# Fitting a nanobody to a Crp-type helix-turn-helix protein

Our target is a Crp-type helix-turn-helix domain-containing protein from Vibrionaceae.

Here is the target sequence: MLKNEFRVAKLLLLVSRLNGMPNELNPILYTQDKLAHLSRCTRQTLSRSLQQLAKEGMIEIGYRRIDIINERKLNTFISEGLAR

And here is our starting nanobody: EVQLLESGGGEVQPGGSLRLSCAASGSTFDLDVTSWYRQAPGKQREWVSTIILGVEPKYAESVKGRFTISRDNAKNTLYLQMSSLRAEDTAVYYCARLFLDESRGGDIDLYWGQGTLVTVKP

In silico complex, binder last:
């Protein structure tokens, strides 16, 4: 079973790449309610997962937007979730 | 197991129109994020369009004004309406959709169809 933080991290990476040119990361402009729905977790769980990813320096949470600021660290985090 | 099937490809004259469809089977849950990509012979796969429920659709500059992406939620089917087709639009077109893969413990991944060929003849 995958941790919610892994699912959230993978969702952010995948969605950021679906809205533009290959090899580019695009801002994530969805509400936290929408992200919780897409990752199949509660809004409370999503908020905790986002805060953890931001604390680790992988993302930046802004007003109505999320940016991936360290793609390599985010990819490593996702890969470690697969090893479990 | 999730399978995506594209259809609607074929041969058309320049300026013609086609509508591509992408139907999903074997899925118990479908995420609201769907994209079209294309790959011309000898070239890298390139992004065409993305639709996410509740968000305005986005298009690559090369297809803006000519292609329209849409989704029929009742049929769980994605469409790409293509018009004013040009020779440069010749490619295999792939749909990609986000699914939660229950067989892998709820992993979220991007699934691809096998593609449908669009040929715009001179």
């Amino acid at each position: 079973m995958l941790k919610n933080e892994f699912r959230v991290a993978k969702l952010l990476l995948l969605v950021s790449r679906l809205n533009g040119m290959p090899n580019e990361l695009n801002p994530i402009l969805y509400t936290q309610d929408k992200l919780a729905h897409l990752s199949r977790c509660t809004r409370q769980t999503l908020s905790r997962s986002l805060q953890q990813l931001a604390k680790e320096g992988m993302i930046e949470i802004g007003y109505r937007r999320i940016d991936i600021i360290n793609e390599r660290k985010l990819n490593t985090f996702i890969s470690e979730g697969l090893a479990r | 197991e999730v399978q995506l099937l594209e259809s609607g490809g074929g041969e058309v004259q320049p300026g013609g129109s086609l509508r591509l469809s992408c139907a999903a089977s074997g899925s118990t849950f479908d995420l609201d994020v769907t994209s079209w990509y294309r790959q011309a012979p000898g070239k890298q796969r390139e992004w065409v369009s993305t639709i996410i429920l509740g968000v305005e659709p986005k298009y690559a500059e090369s297809v803006k004004g000519r292609f329209t992406i849409s989704r029929d939620n009742a049929k769980n089917t994605l469409y790409l309406q293509m018009s004013s087709l040009r020779a440069e639009d010749t490619a295999v077109y792939y749909c990609a959709r986000l699914f939660l893969d229950e067989s892998r413990g709820g992993d979220i991944d991007l699934y691809w169809g096998q593609g449908t060929l669009v040929t715009v003849k001179p």

We number each chain sequentially, without an antibody scheme. The site on the target combines helical leucines L11, L14, L18 and L38 with basic R7, K10, K34 and R40, and loop residues N19 and Y30. All structures and binding effects here are computed, so experiments might tell a different story.

Each round makes substitutions in the parent sequence, our best binder so far.

## 1. F29H+L100N+G106A

Binder F29 and L100 rest against target R40, while G106's backbone hydrogen-bonds to target R7. If we make these substitutions, binding is likely to be comparable. N100 and A106 preserve those contacts, though H29 only grazes the arginine. We keep the parent sequence.

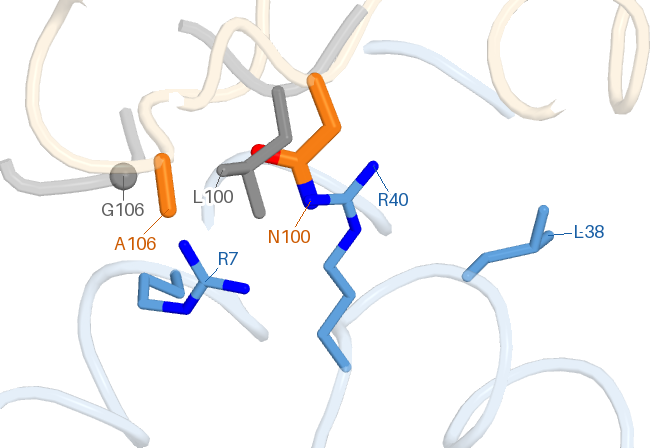
L100N+G106A beside target R7, L38 and R40, with old side chains gray, new ones orange and target residues blue. Here and below, any dashes link polar atoms that lie close in one sampled model; the text goes by what most predictions agree on, which may be fewer bonds.

## 2. L31T+V55E+D107M

Binder L31 touches target L38, V55 touches target Y30, and D107 forms a salt bridge with target K10. For this binder, the combination is predicted to help, and we carry it forward. T31 loses contact, E55 brushes target K34, and M107 reaches target L82. That hydrophobic contact may outweigh the lost salt bridge.

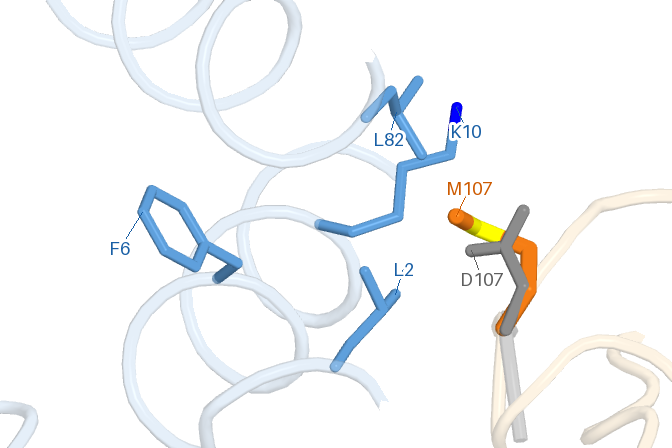
D107M with target L2, F6, K10 and L82.

## 3. L100D+I108L

In CDR3, L100 meets target R40, and I108 nestles against target R7, L11 and S39. The verdict: predicted affinity falls below the parent sequence's. D100 gains salt bridges to both arginines and L108 contacts target L11 and L14, but hydrophobic contacts lost elsewhere may cost more.

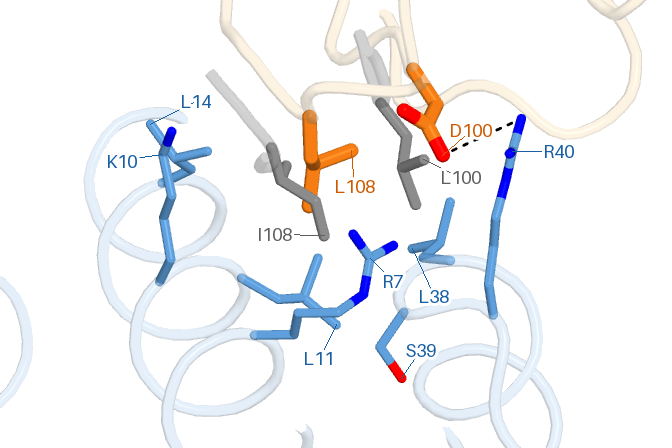
L100D+I108L with target R7, L11, L14 and R40.

## 4. M107P+I108L+D109K

Binder M107 touches target L82, I108 touches target L11, and D109 skims target K10. If we change all three, binding is likely to be far poorer. The complex cannot be placed reliably. Perhaps proline distorts the loop, or lysine repels target K10.

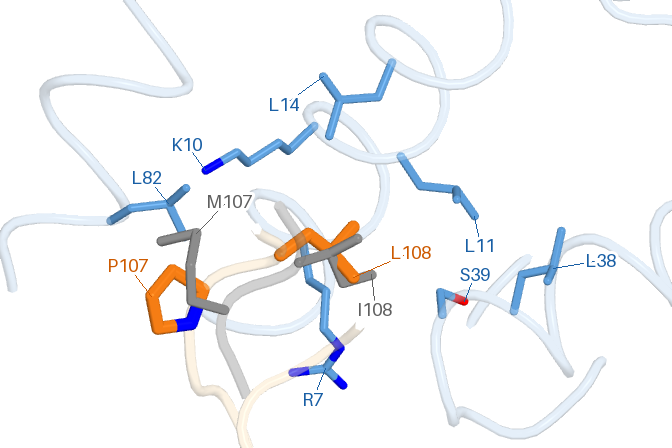
M107P+I108L with target K10, L11 and L82.

## 5. I52V+L100Y+M107D

In CDR2, I52 spans target Y30, K34 and L38; binder L100 and M107 meet target R40 and L82, respectively. This combination is modelled as binding-neutral. V52 keeps only target Y30, Y100 adds target R7, and D107 regains its salt bridge, so gains and losses may cancel.

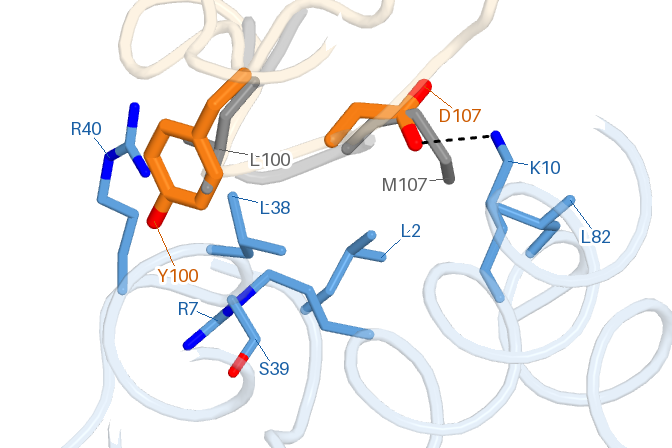
L100Y+M107D with target R7, K10, R40 and L82.

## 6. S35K+L100F+G105L

Binder S35 grazes target L18, L100 meets target R40, and G105 bonds backbone to backbone with target L2. The result: predicted affinity drops sharply. No dependable structure emerges; burying lysine beside leucine, or losing glycine's flexibility, could be responsible.

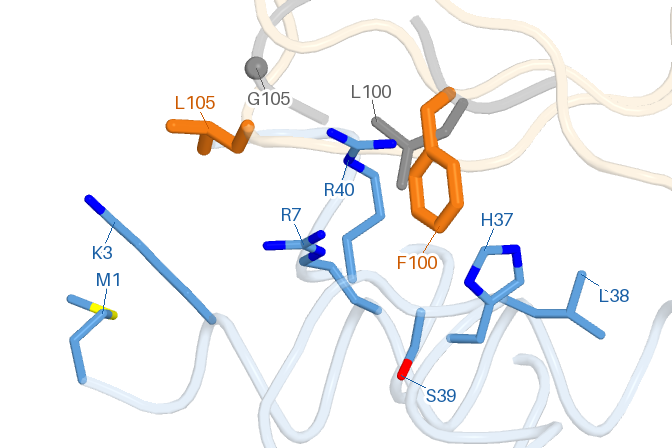
L100F+G105L with target M1, K3, R7 and R40.

## 7. I52L+L110I

Binder I52 lies against target Y30, K34 and L38, and L110 against target L18. If we swap these isomers, binding is likely to be similar. Both keep their partners, with I110 adding target L14, which suggests some tolerance of shape. The parent sequence stays.

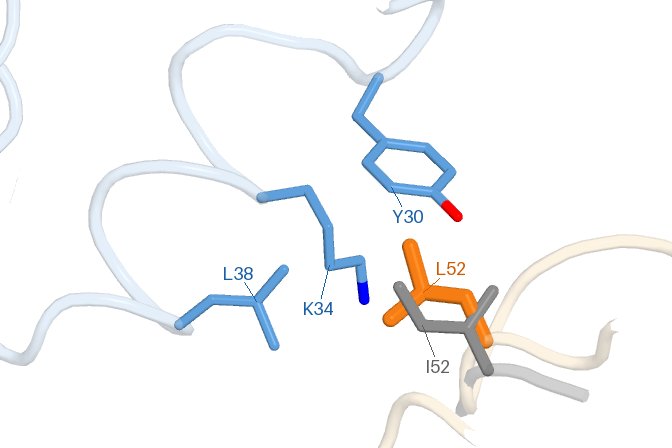
I52L with target Y30, K34 and L38.

## 8. E55N+I108V

Binder E55 brushes target K34, while I108 contacts target R7, L11 and S39. This pair is expected to hinder binding. N55 skims target Y30, and V108 retains only target L11, so valine may underfill this spot.

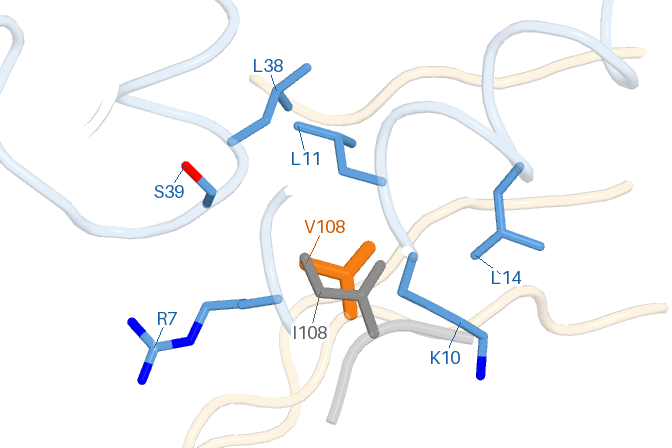
I108V with target R7, L11 and S39.

## 9. D32Y+I52Y+D109I

Binder D32 hydrogen-bonds to target H37, I52 covers the patch around target Y30, and D109 grazes target K10. The outcome: lower predicted affinity. Y52 keeps the same partners, but Y32 loses the hydrogen bond and I109 makes no lasting contact. Removing two acids near a basic surface may hurt.

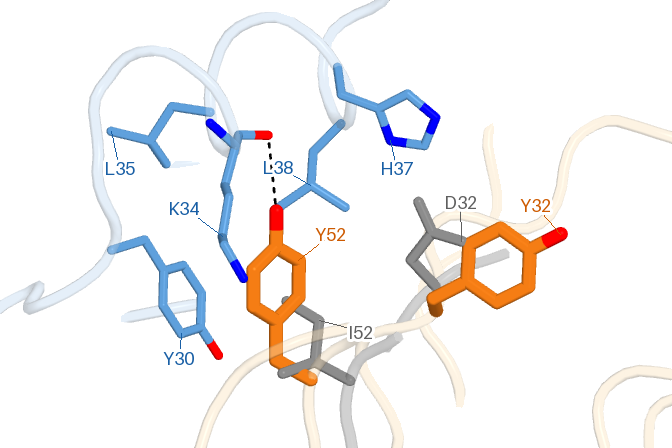
D32Y+I52Y with target Y30, K34, H37 and L38.

## 10. V33A+I52E+G106E

Binder V33 touches target L18 and L38, I52 shares that second leucine, and G106 skims target R7. If we make these substitutions, binding is likely to be much poorer. We have no trustworthy arrangement to inspect, but stripping hydrophobic cover from target L38 is a plausible cause.

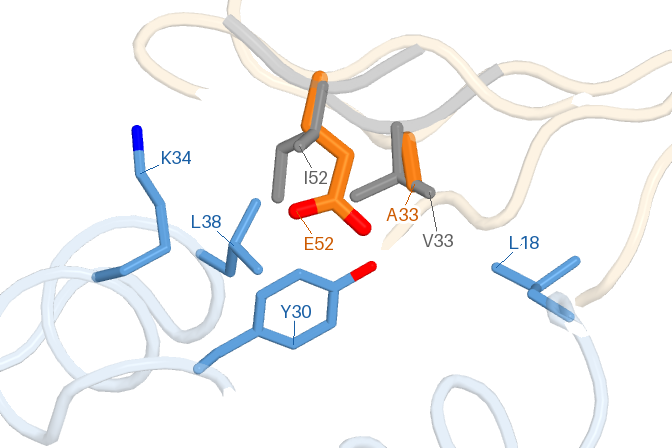
V33A+I52E laid onto the parent sequence's pose, with target L18, Y30, K34 and L38.

## 11. I52V+L100Y

Again, binder I52 spans target Y30, K34 and L38, and L100 meets target R40. The pair is predicted to help binding, and joins the parent sequence. V52 keeps target Y30, while Y100 lies against target L38 and R40 and hydrogen-bonds to that leucine's backbone. Tyrosine's ring and hydroxyl may both contribute. Round 5 differs only by M107D, so methionine appears preferable at 107.

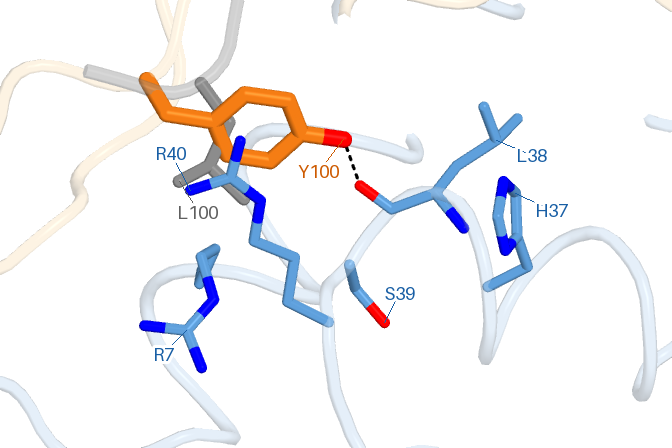
L100Y with target L38, S39 and R40.

## 12. S35F+E102D

In CDR1, S35 lightly touches target L18; in CDR3, E102 pairs with target R40. The verdict: predicted affinity is retained. F35 settles against the leucine while D102 loses the salt bridge, possibly an even trade. We keep the parent sequence.

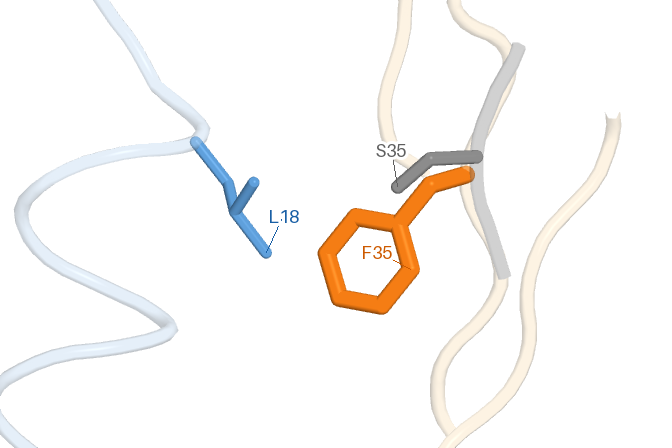
S35F with target L18.

## 13. T34S+S35F+K58R

Binder T34 has no stable target partner, S35 grazes target L18, and K58 leans on target N19. If we make this set, binding is likely to be poorer. F35 again meets the leucine, but R58 only brushes target N19 and L29, and Y100 loses its packing against target L38. Those losses may explain the decline.

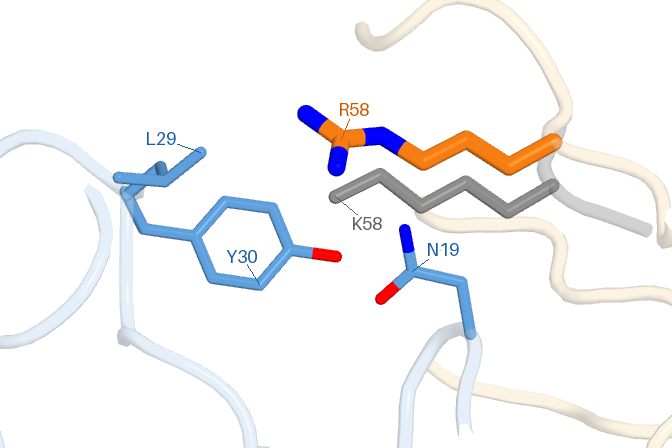
K58R with target N19, L29 and Y30.

## 14. L98N+I108N

Binder L98 covers target L14, and I108 contacts target R7 and L11. This pair is predicted to hinder binding severely. No reliable complex results, probably because polar amides are poor partners for target leucines.

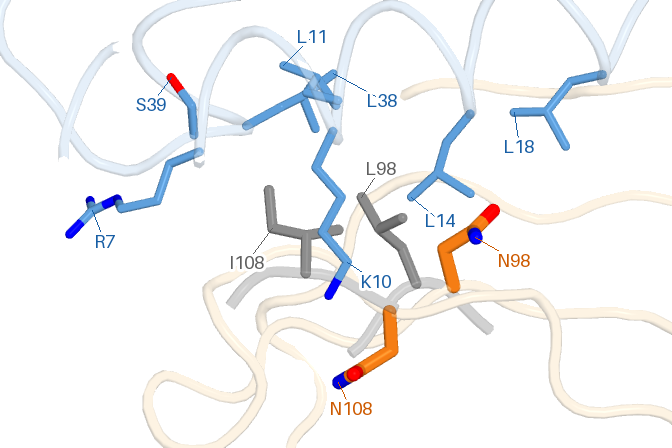
L98N+I108N with target R7, L11, L14 and L18.

## 15. Y100V+R104G+D109E

Binder Y100 engages target L38 and R40, R104 touches target L82, and D109 pairs with target K10. The result: diminished predicted affinity. E109 preserves the salt bridge, so likelier causes are V100 giving up target L38 and G104 losing contact altogether.

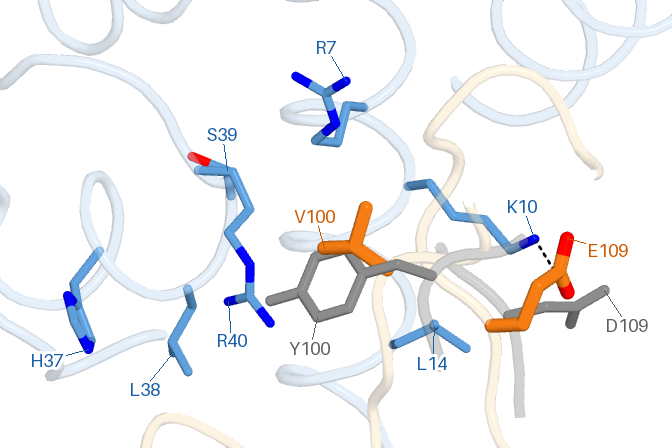
Y100V+D109E with target K10, L38 and R40.

## 16. D32Y+L53E+Y100W

Binder D32 hydrogen-bonds to target H37, L53's backbone to target K34, and Y100 to the backbone of target L38. If we replace all three, binding is likely to weaken. E53 and W100 keep their bonds, and the larger ring touches more, but Y32 disengages. Contacts lost elsewhere, at target L18 and R7, may also matter.

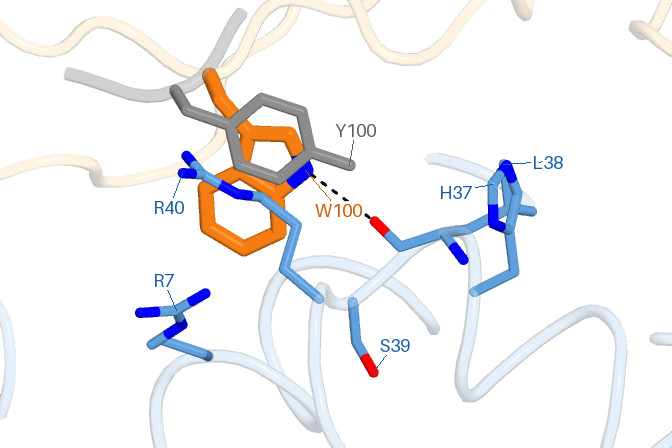
Y100W with target R7, L38, S39 and R40.

## 17. T34S+S35F+E102D

Binder T34 makes no lasting contact, S35 skims target L18, and E102 pairs with target R40. For this binder, the trio is predicted to help greatly, and we adopt it. F35 covers target L18 and N19, D102 holds the salt bridge, and binder Y37 and T50 gain hydrogen bonds to target L18's backbone and N19, respectively.

Only T34S separates this from round 12, yet S34 has no steady target contact, and it also appears in round 13's weaker prediction. Its benefit seems indirect and dependent on context; the contacts do not explain it.

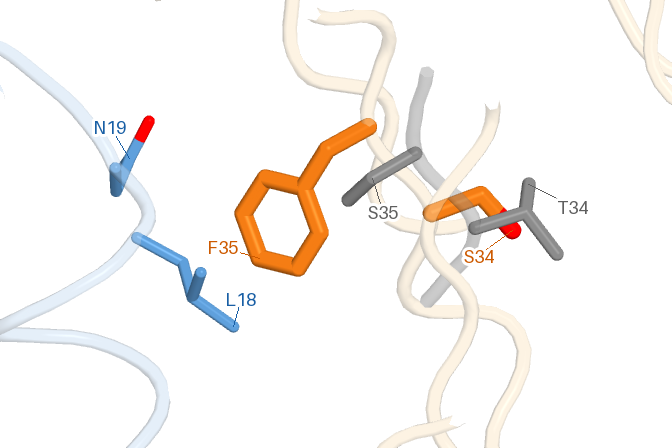
T34S+S35F with target L18 and N19.

## What this target wants

Round 17 gives our best design, predicted to bind far better than the start. It carries L31T+T34S+S35F+I52V+V55E+L100Y+E102D+D107M.

Here is its sequence: EVQLLESGGGEVQPGGSLRLSCAASGSTFDTDVSFWYRQAPGKQREWVSTIVLGEEPKYAESVKGRFTISRDNAKNTLYLQMSSLRAEDTAVYYCARLFYDDSRGGMIDLYWGQGTLVTVKP

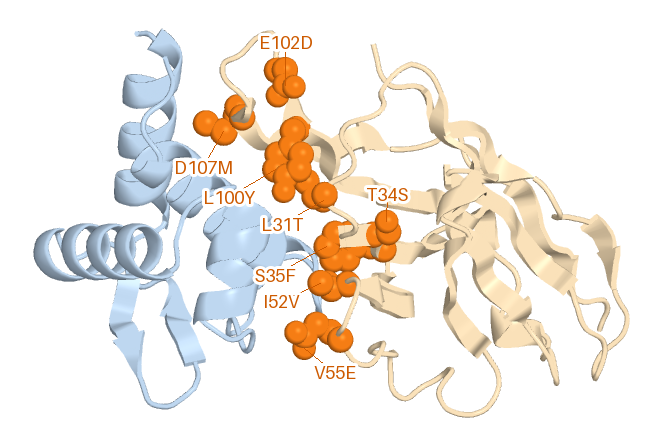
The final complex, with the target pale blue, the binder pale orange and side chains that differ from the start as orange spheres.

The predictions favor hydrophobic cover for the target's leucines, supplied by binder V33, L98, M107, I108 and L110, with a compact aliphatic residue at 52 facing target Y30. They favor tyrosine at 100, seen alongside V52, and phenylalanine at 35 when S34 and D102 accompany it. Around this core, acids at binder 102 and 109 complement target R40 and K10.

Because substitutions arrive in groups, our cautions are tentative. The predictions disfavor sets that put charges or amides into the hydrophobic core, replace I108, place tyrosine at 32, or introduce proline at 107. Extra salt bridges and larger rings do not guarantee better predicted binding when packing is lost elsewhere.